Antibody variants against a bacterial toxin-antitoxin translational repressor

The target, a cytotoxic translational repressor or possibly one domain of it: MNWTIKITNKAAKQVDKLPKSAKATLLLLLRDIERNGPSTSGSWKNYGKLKGMIGDKRHCHLMKGKPTYVCCWEVIDKQVKLIEVYYVGTHEKAPY

The starting antibody Fv, numbered sequentially along each chain: VH: EVQLVESGGGVVQPGGSLRLSCAASGFTSNTLLMSWIRQAPGKGLEWVSGIALVRSLIYYRDSVKGRFTISRDNSRKTLYLQMNSLRAEDTAVYYCARDELHEDGDFYLDYWGQGTTVTVSS VL: DIVMTQTPLSLPVTPGEPASISCRSNQDLGIDDDFDSIEWYLQKPGQSPRLLIYKVSNRFSGVPDRFSGSGAGTDFTLRISRVEAEDVGVYYCMQDNLFRSTFGQGTKVDIK

Co-folded model of the target and the binder:
Amino acid sequence: MNWTIKITNKAAKQVDKLPKSAKATLLLLLRDIERNGPSTSGSWKNYGKLKGMIGDKRHCHLMKGKPTYVCCWEVIDKQVKLIEVYYVGTHEKAPY
Amino acid sequence: EVQLVESGGGVVQPGGSLRLSCAASGFTSNTLLMSWIRQAPGKGLEWVSGIALVRSLIYYRDSVKGRFTISRDNSRKTLYLQMNSLRAEDTAVYYCARDELHEDGDFYLDYWGQGTTVTVSS
Amino acid sequence: DIVMTQTPLSLPVTPGEPASISCRSNQDLGIDDDFDSIEWYLQKPGQSPRLLIYKVSNRFSGVPDRFSGSGAGTDFTLRISRVEAEDVGVYYCMQDNLFRSTFGQGTKVDIK
Repeated sequence: MNWTIKITNKAAKQVDKLPKSAKATLLLLLRDIERNGPSTSGSWKNYGKLKGMIGDKRHCHLMKGKPTYVCCWEVIDKQVKLIEVYYVGTHEKAPY
Repeated sequence: EVQLVESGGGVVQPGGSLRLSCAASGFTSNTLLMSWIRQAPGKGLEWVSGIALVRSLIYYRDSVKGRFTISRDNSRKTLYLQMNSLRAEDTAVYYCARDELHEDGDFYLDYWGQGTTVTVSS
Repeated sequence: DIVMTQTPLSLPVTPGEPASISCRSNQDLGIDDDFDSIEWYLQKPGQSPRLLIYKVSNRFSGVPDRFSGSGAGTDFTLRISRVEAEDVGVYYCMQDNLFRSTFGQGTKVDIK
């Protein structure tokens, strides 16, 4: 029923460096994904699929500002309901 | 109605192991962030470890890293702390606490357990 | 690594008089509604800690209005406008970064 969320070691270290409000937003985003899946509701800012990449990769903004922070995840397997967060950091350095 | 209850404390020799548990009751959903906080006799509060709802998000204070393992069972709403290679300086009351979204959009440690005592002595 | 330093560590008080506790961080914490991280806790004798103040200055539900918090940058203060007997205990500031939270050393408030 609920989705399983994994996070890469690199992304976990990136989470540790976030400002508090971005960490808080990330925690709420991941709870929403666990409950409702990787196609988040319209309430998440700048949600989208990432075109031109290998795999089903998606992103959204965690907060606006200078800098803007984003979270990127991949839908690994829809049948077993698995996603992996592979980037959490500034929009400028995002791998897309 | 909302309650956190720690258990698993005891007396152990240096180098020994203990597993602490924190059972949450009266909550309607899993807590976004849970923490262990300890207090040595006559000393102040010290954050030990935290774990998010995404169980791969785990953080430790440096002095326990590699010796302690935090985990959670979301189906049982239970938080754990496996403590290995215990030292005299780990003697403390261990509290669990939750850091959850409040209605005004803020997070803070709104519920604390009663604590469980760990004594490491020869 | 954030370090929170409280002064004084021991604060004997006379009931009815004001009290003030300082908490300083070794790093600028960037205080505003979206980022602030300072909380104050009271541990009464024989009890678990309880939240008094969050986000520097917000009183938690049920906390008397004689308690107030203030501060910015590296310097934060908890004030009790008129100390009462039930206010005895150890007061802790905490930098709450959701992970890696850091407590001050505590300030023991006691009646003279």

The site was largely helical. It offered hydrophobic side chains, including Val15, Ala24, Leu27 and Leu28, among the charged Asp16, Lys20, Lys23 and Arg31, with Ile5 and Ile7 on a nearby strand. Below, antibody residues are marked heavy or light, and their partners belong to the target. All structures and outcomes came from computational prediction, and real binding may differ.

With the starting antibody as the baseline, heavy phenylalanine 107 to tyrosine was predicted to be neutral. The phenylalanine had rested on Ala24, whereas the more polar tyrosine only grazed Lys20. Heavy Leu101 took over the Ala24 contact, which may have compensated.

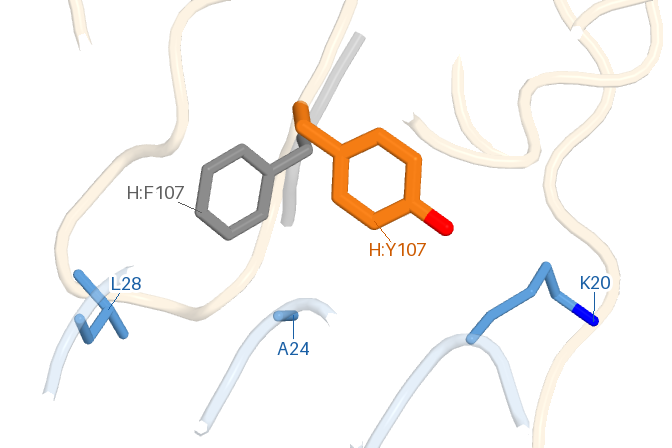
Heavy phenylalanine 107 to tyrosine near Lys20, Ala24 and Leu28, with the old side chain gray, the new one orange and target residues blue. Throughout, dashed lines are the polar contacts of just the one model drawn; the text follows the consensus of the predictions, so the two can differ.

Heavy serine 29 to lysine left computed binding about level. The serine had only brushed Arg35. The lysine put a positive charge near Arg31, an unfavorable pairing that a flexible side chain at the rim could apparently tolerate.

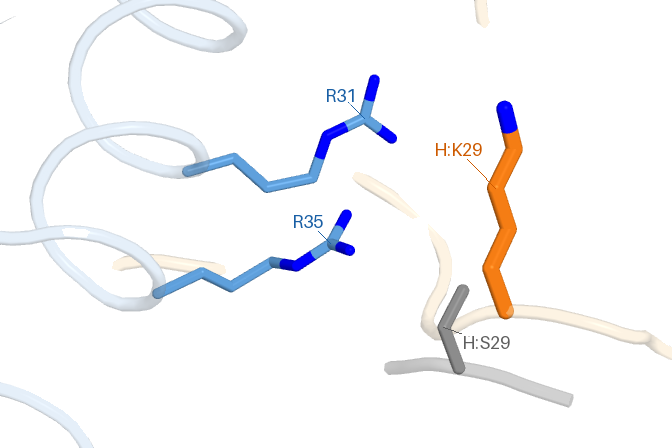
Heavy serine 29 to lysine, with target Arg31 and Arg35.

Heavy tyrosine 59 to asparagine scored alongside the baseline. The tyrosine had hydrogen-bonded to the Ala12 backbone and lain against Asp16. The shorter asparagine bonded to Asp16 instead, plausibly an even trade.

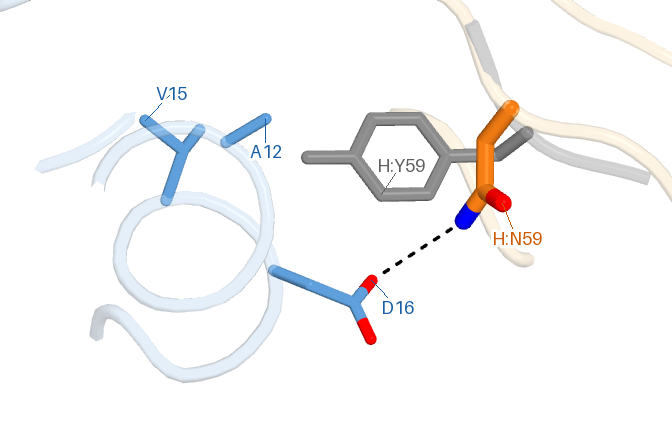
Heavy tyrosine 59 to asparagine, with target Ala12, Val15 and Asp16.

Light valine 56 to alanine made no appreciable difference to the score. Neither side chain, in CDR-L2, kept any lasting contact with the target.

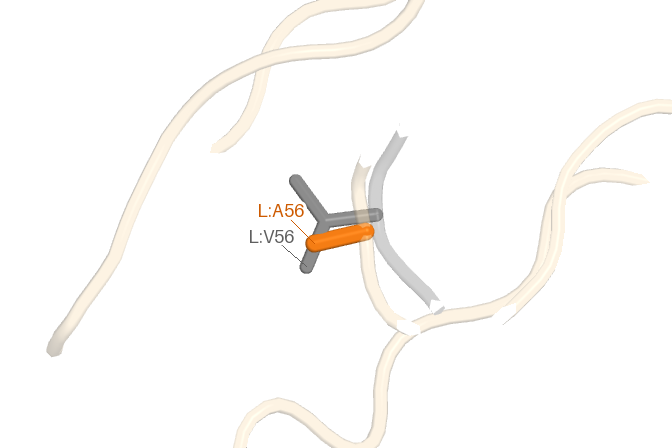
Light valine 56 to alanine, with no target residue close enough to draw.

Light phenylalanine 99 to asparagine was predicted to be deleterious. The ring had covered Val15, Leu27 and Lys23, while asparagine offered only a hydrogen bond to Lys23. Its CDR-L3 neighbors suffered too: light Asn97 lost a hydrogen bond to Lys23, and light Arg100 its salt bridge with Asp16. A small polar group probably could neither cover the hydrophobic patch nor steady the loop.

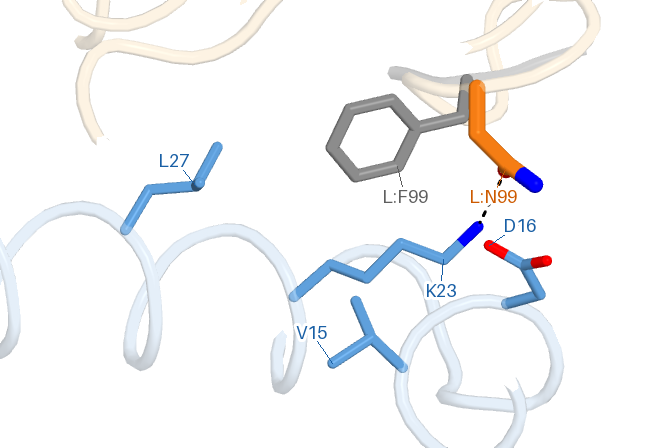
Light phenylalanine 99 to asparagine, with target Val15, Asp16, Lys23 and Leu27.

For light phenylalanine 35 to serine, the prediction was neutral. Packing against Pro19 gave way to a glancing contact with Lys20, suggesting that this CDR-L1 ring contributed little.

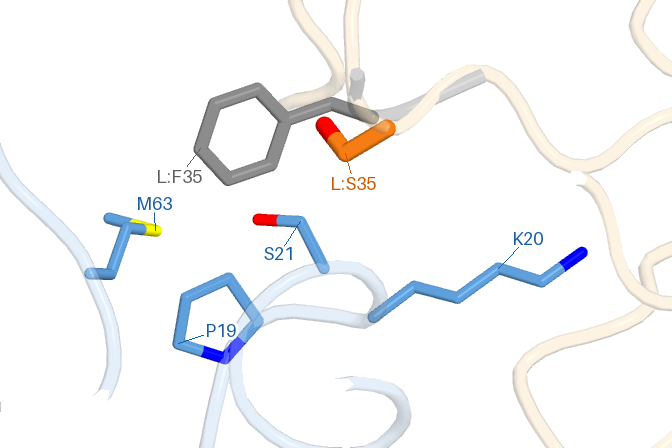
Light phenylalanine 35 to serine, with target Pro19, Lys20, Ser21 and Met63.

A variant combining heavy leucine 101 to aspartate, light aspartate 36 to threonine and light phenylalanine 60 to alanine scored about even with the baseline. Heavy Asp101 kept the leucine's contact with Leu28 and added a salt bridge to Arg31. Light Thr36 just reached Lys20, and light position 60 stayed clear of the target. Elsewhere, light Phe35 gained Leu18 and light Ser37 bonded to Lys20, while light Asn97 lost a bond to Lys23 and light Arg100 its packing on Asp16. Gains and losses may have cancelled.

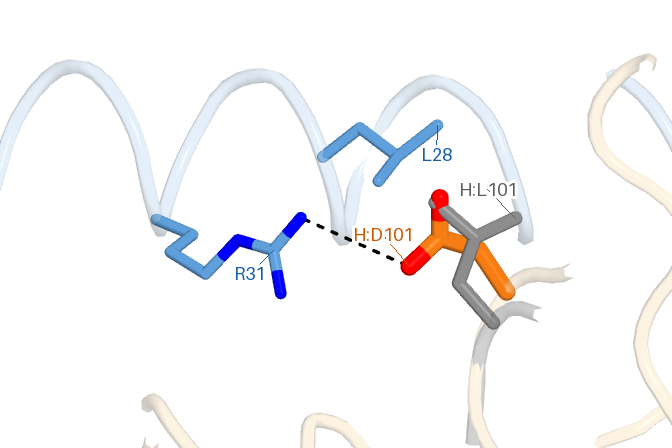
Heavy leucine 101 to aspartate, with target Leu28 and Arg31.

Heavy phenylalanine 107 to valine, light glutamate 39 to tryptophan and light aspartate 96 to glutamate together were inferior by the score. The valine made only faint contact with Ala24 and Lys20. Tryptophan gave up the glutamate's salt bridge to Lys20, although light Glu96 formed one in place of a backbone hydrogen bond. Heavy Leu32 also left Arg31, and heavy Arg76 came near the like-charged Arg35. No single mutation could be blamed.

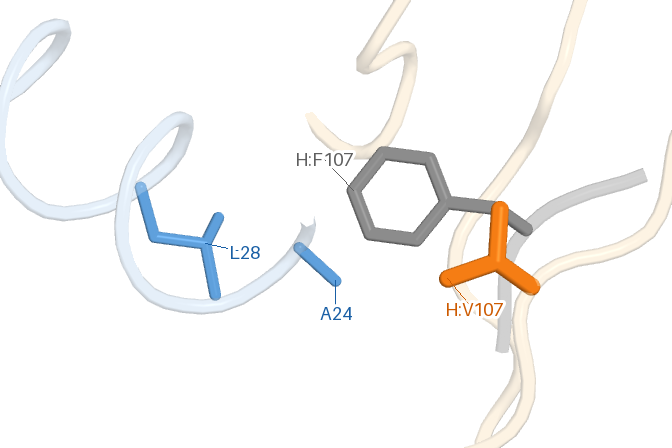
Heavy phenylalanine 107 to valine, with target Ala24 and Leu28.

With heavy serine 29 to lysine, light asparagine 97 to histidine and light leucine 98 to histidine, computed binding went down sharply. The antibody could not be placed reliably, so its new contacts were unknown. Light Asn97 had hydrogen-bonded to Lys23, and light Leu98 had nestled against Lys20, Lys23 and Ala24. Since the lysine mutation was neutral alone, the likelier cause was one or both histidines disturbing this close fit.

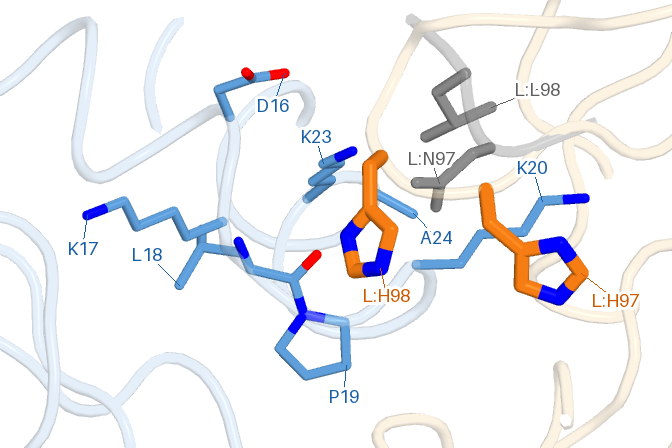
Light asparagine 97 and leucine 98, each to histidine, laid onto the baseline pose beside the target stretch from Asp16 to Ala24.

Heavy leucine 32 to lysine, light asparagine 97 to tyrosine and light arginine 100 to glutamine scored far below the baseline, again without a trustworthy pose. The original residues had packed against Arg31, bonded to Lys23 and paired with Asp16, respectively. Charge repulsion, a bulky ring and a lost salt bridge were all plausible causes, but could not be separated.

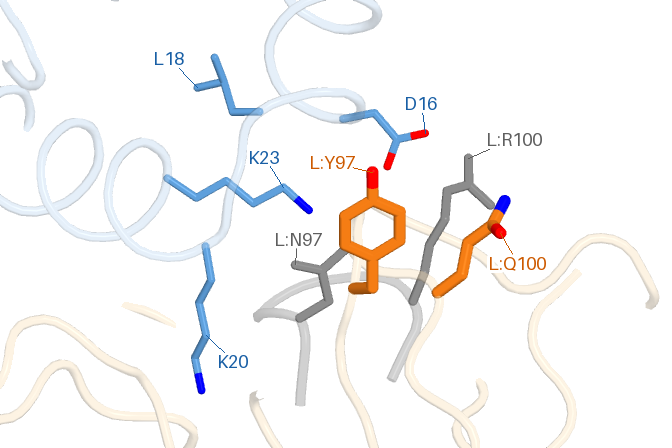
Light asparagine 97 to tyrosine and arginine 100 to glutamine, laid onto the baseline pose with target Asp16, Leu18, Lys20 and Lys23.

Heavy serine 56 to alanine was neutral by the score. The serine had skimmed Lys6 and Ile7. Alanine's methyl group settled against Ile7, a suitable hydrophobic match but apparently too small to matter.

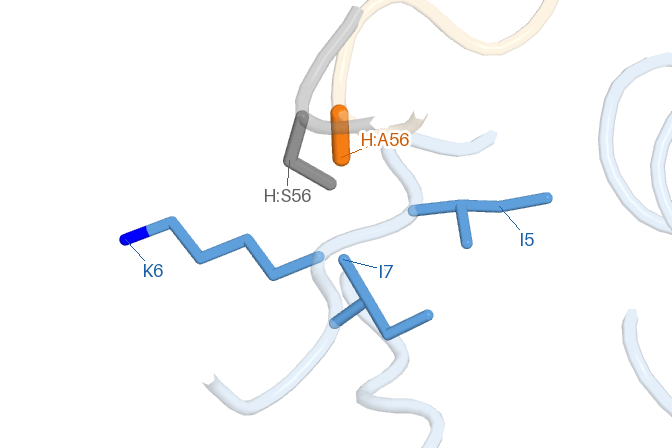
Heavy serine 56 to alanine, with target Ile5, Lys6 and Ile7.

Heavy arginine 55 to serine, heavy aspartate 99 to tyrosine and light aspartate 36 to asparagine were jointly predicted to be beneficial, and this variant became the baseline. None of these positions held a consistent target contact before or after. Light Phe35 gained Leu18 and light Ser37 bonded to Lys20, while light Asn97 lost a bond to Lys23 and light Arg100 its packing on Asp16. The same shifts had accompanied the neutral variant containing light Thr36, so contacts did not explain the gain. An indirect effect on loop shape was possible.

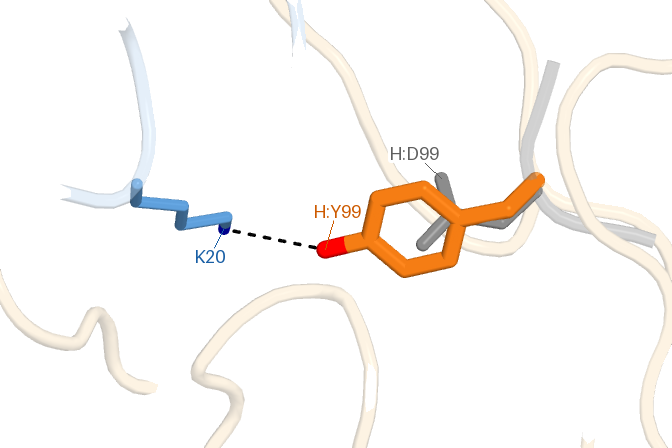
Heavy aspartate 99 to tyrosine, with target Lys20.

On this baseline, heavy phenylalanine 107 to valine alone sent computed binding up, and it was carried forward. The ring had lain against Ala24 and Leu28. Valine kept Ala24 and added a backbone hydrogen bond with Lys20. Heavy Ser29 gained a backbone bond with Arg31, and heavy Val54 moved from Ile5 toward Arg31 and Glu34, while heavy Leu53 left Arg31 and light Asp34 lost a bond to the Ser21 backbone. The smaller side chain may have let the heavy chain settle differently. Its earlier appearance in an inferior variant suggested that the benefit depended on the surrounding residues.

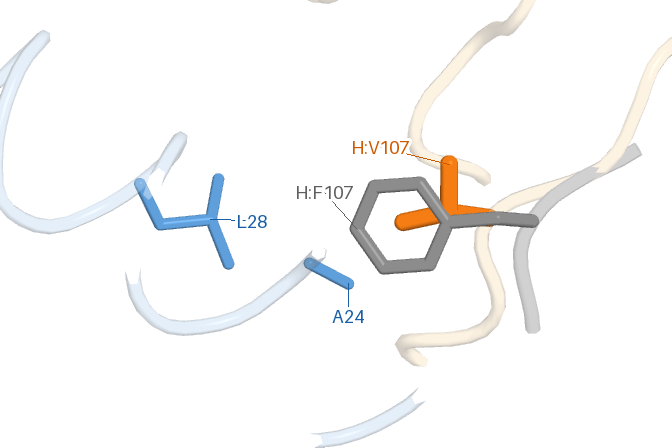
Heavy phenylalanine 107 to valine, with target Ala24 and Leu28.

Light serine 101 to asparagine scored level with the new baseline. Neither residue engaged the target. Light Phe35 picked up Leu18, and light Phe99 picked up Val15 and Lys23, perhaps offsetting the loss of heavy Tyr59's bond to the Ala12 backbone.

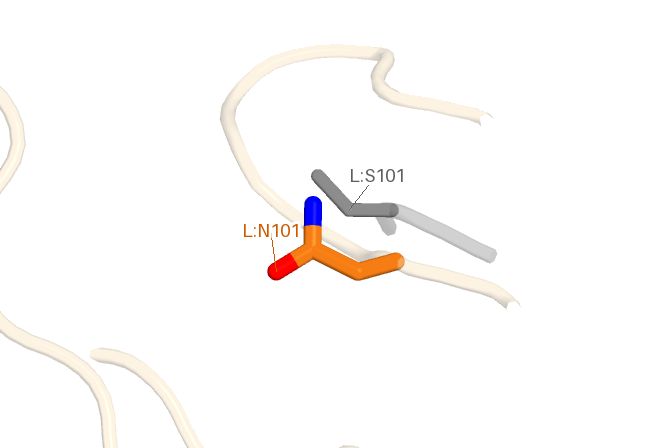
Light serine 101 to asparagine, with no target residue close enough to draw.

Heavy leucine 53 to histidine, heavy serine 55 to glycine and light aspartate 34 to leucine were predicted to be strongly deleterious in combination, and the pose shifted. Heavy position 53 lost its slight touch on Glu34, and heavy position 55 left the edge of Ile5 and Leu30 for a backbone bond with Ser43. Light position 34 traded a backbone bond with Ser21 for packing on Val15. Heavy Asn30 and Val54 lost Arg31, and heavy Leu32 lost Leu27. The new contacts apparently could not replace this hold on the helix, though the responsible mutation was unclear.

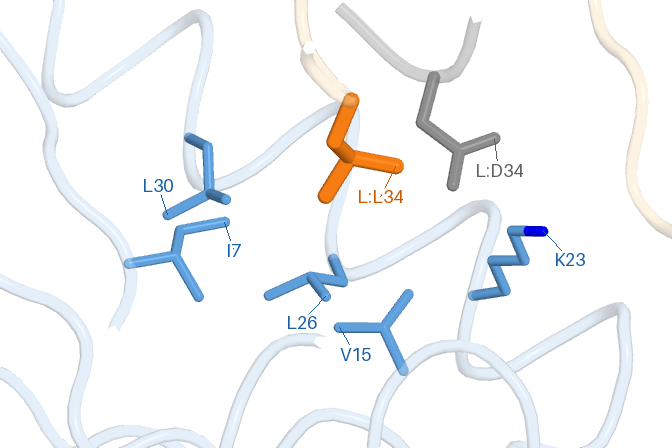
Light aspartate 34 to leucine, with the baseline antibody laid onto the new pose near target Ile7, Val15, Lys23, Leu26 and Leu30.

The best design carried heavy Ser55, Tyr99 and Val107 and light Asn36. It scored above the starting antibody, with a moderately confident modelled interface.

Its sequence: VH: EVQLVESGGGVVQPGGSLRLSCAASGFTSNTLLMSWIRQAPGKGLEWVSGIALVSSLIYYRDSVKGRFTISRDNSRKTLYLQMNSLRAEDTAVYYCARYELHEDGDVYLDYWGQGTTVTVSS VL: DIVMTQTPLSLPVTPGEPASISCRSNQDLGIDDDFNSIEWYLQKPGQSPRLLIYKVSNRFSGVPDRFSGSGAGTDFTLRISRVEAEDVGVYYCMQDNLFRSTFGQGTKVDIK

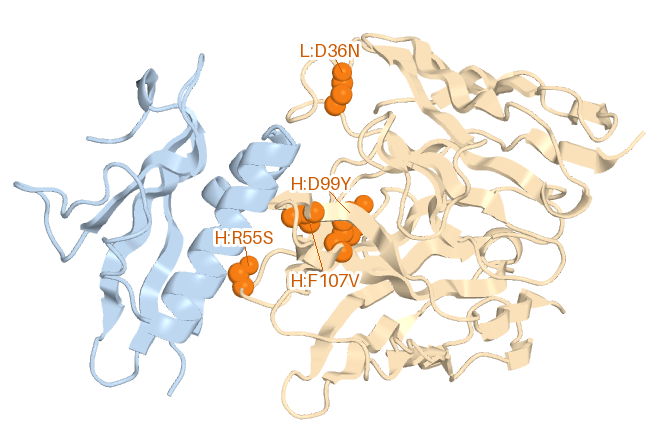
The whole final complex, with the target pale blue, the antibody pale orange and the side chains that differ from the start as orange spheres.

Overall, the predictions favored hydrophobic cover for the target's nonpolar surface, with polar partners for the charges around it. In the best design, heavy Leu32, Val54 and Leu101 covered Leu27, Leu28, Leu30 and Arg31, while heavy Leu57 met Ile7, Ala12 and Val15. Heavy Ser29 and Asn30 hydrogen-bonded to Arg31. Opposite Ala24, the compact heavy Val107 was preferred to phenylalanine, at least alongside the other retained mutations.

On the light chain, the predictions favored keeping CDR-L3 intact: acidic Asp96 for Lys20, small polar Asn97 for Lys23, hydrophobic Leu98 against Ala24 and basic Arg100 for Asp16. Light Phe99 was preferred to asparagine, although it was not among the best design's main contacts. Heavy positions 29, 56 and 59 and light positions 35, 56 and 101 tolerated the single mutations tried. The changes to avoid were a small polar residue at light 99 and, on evidence from combinations only, rings at light 97 and 98, loss of the Asp16 salt bridge and mutations that loosened the heavy chain's hold around Arg31.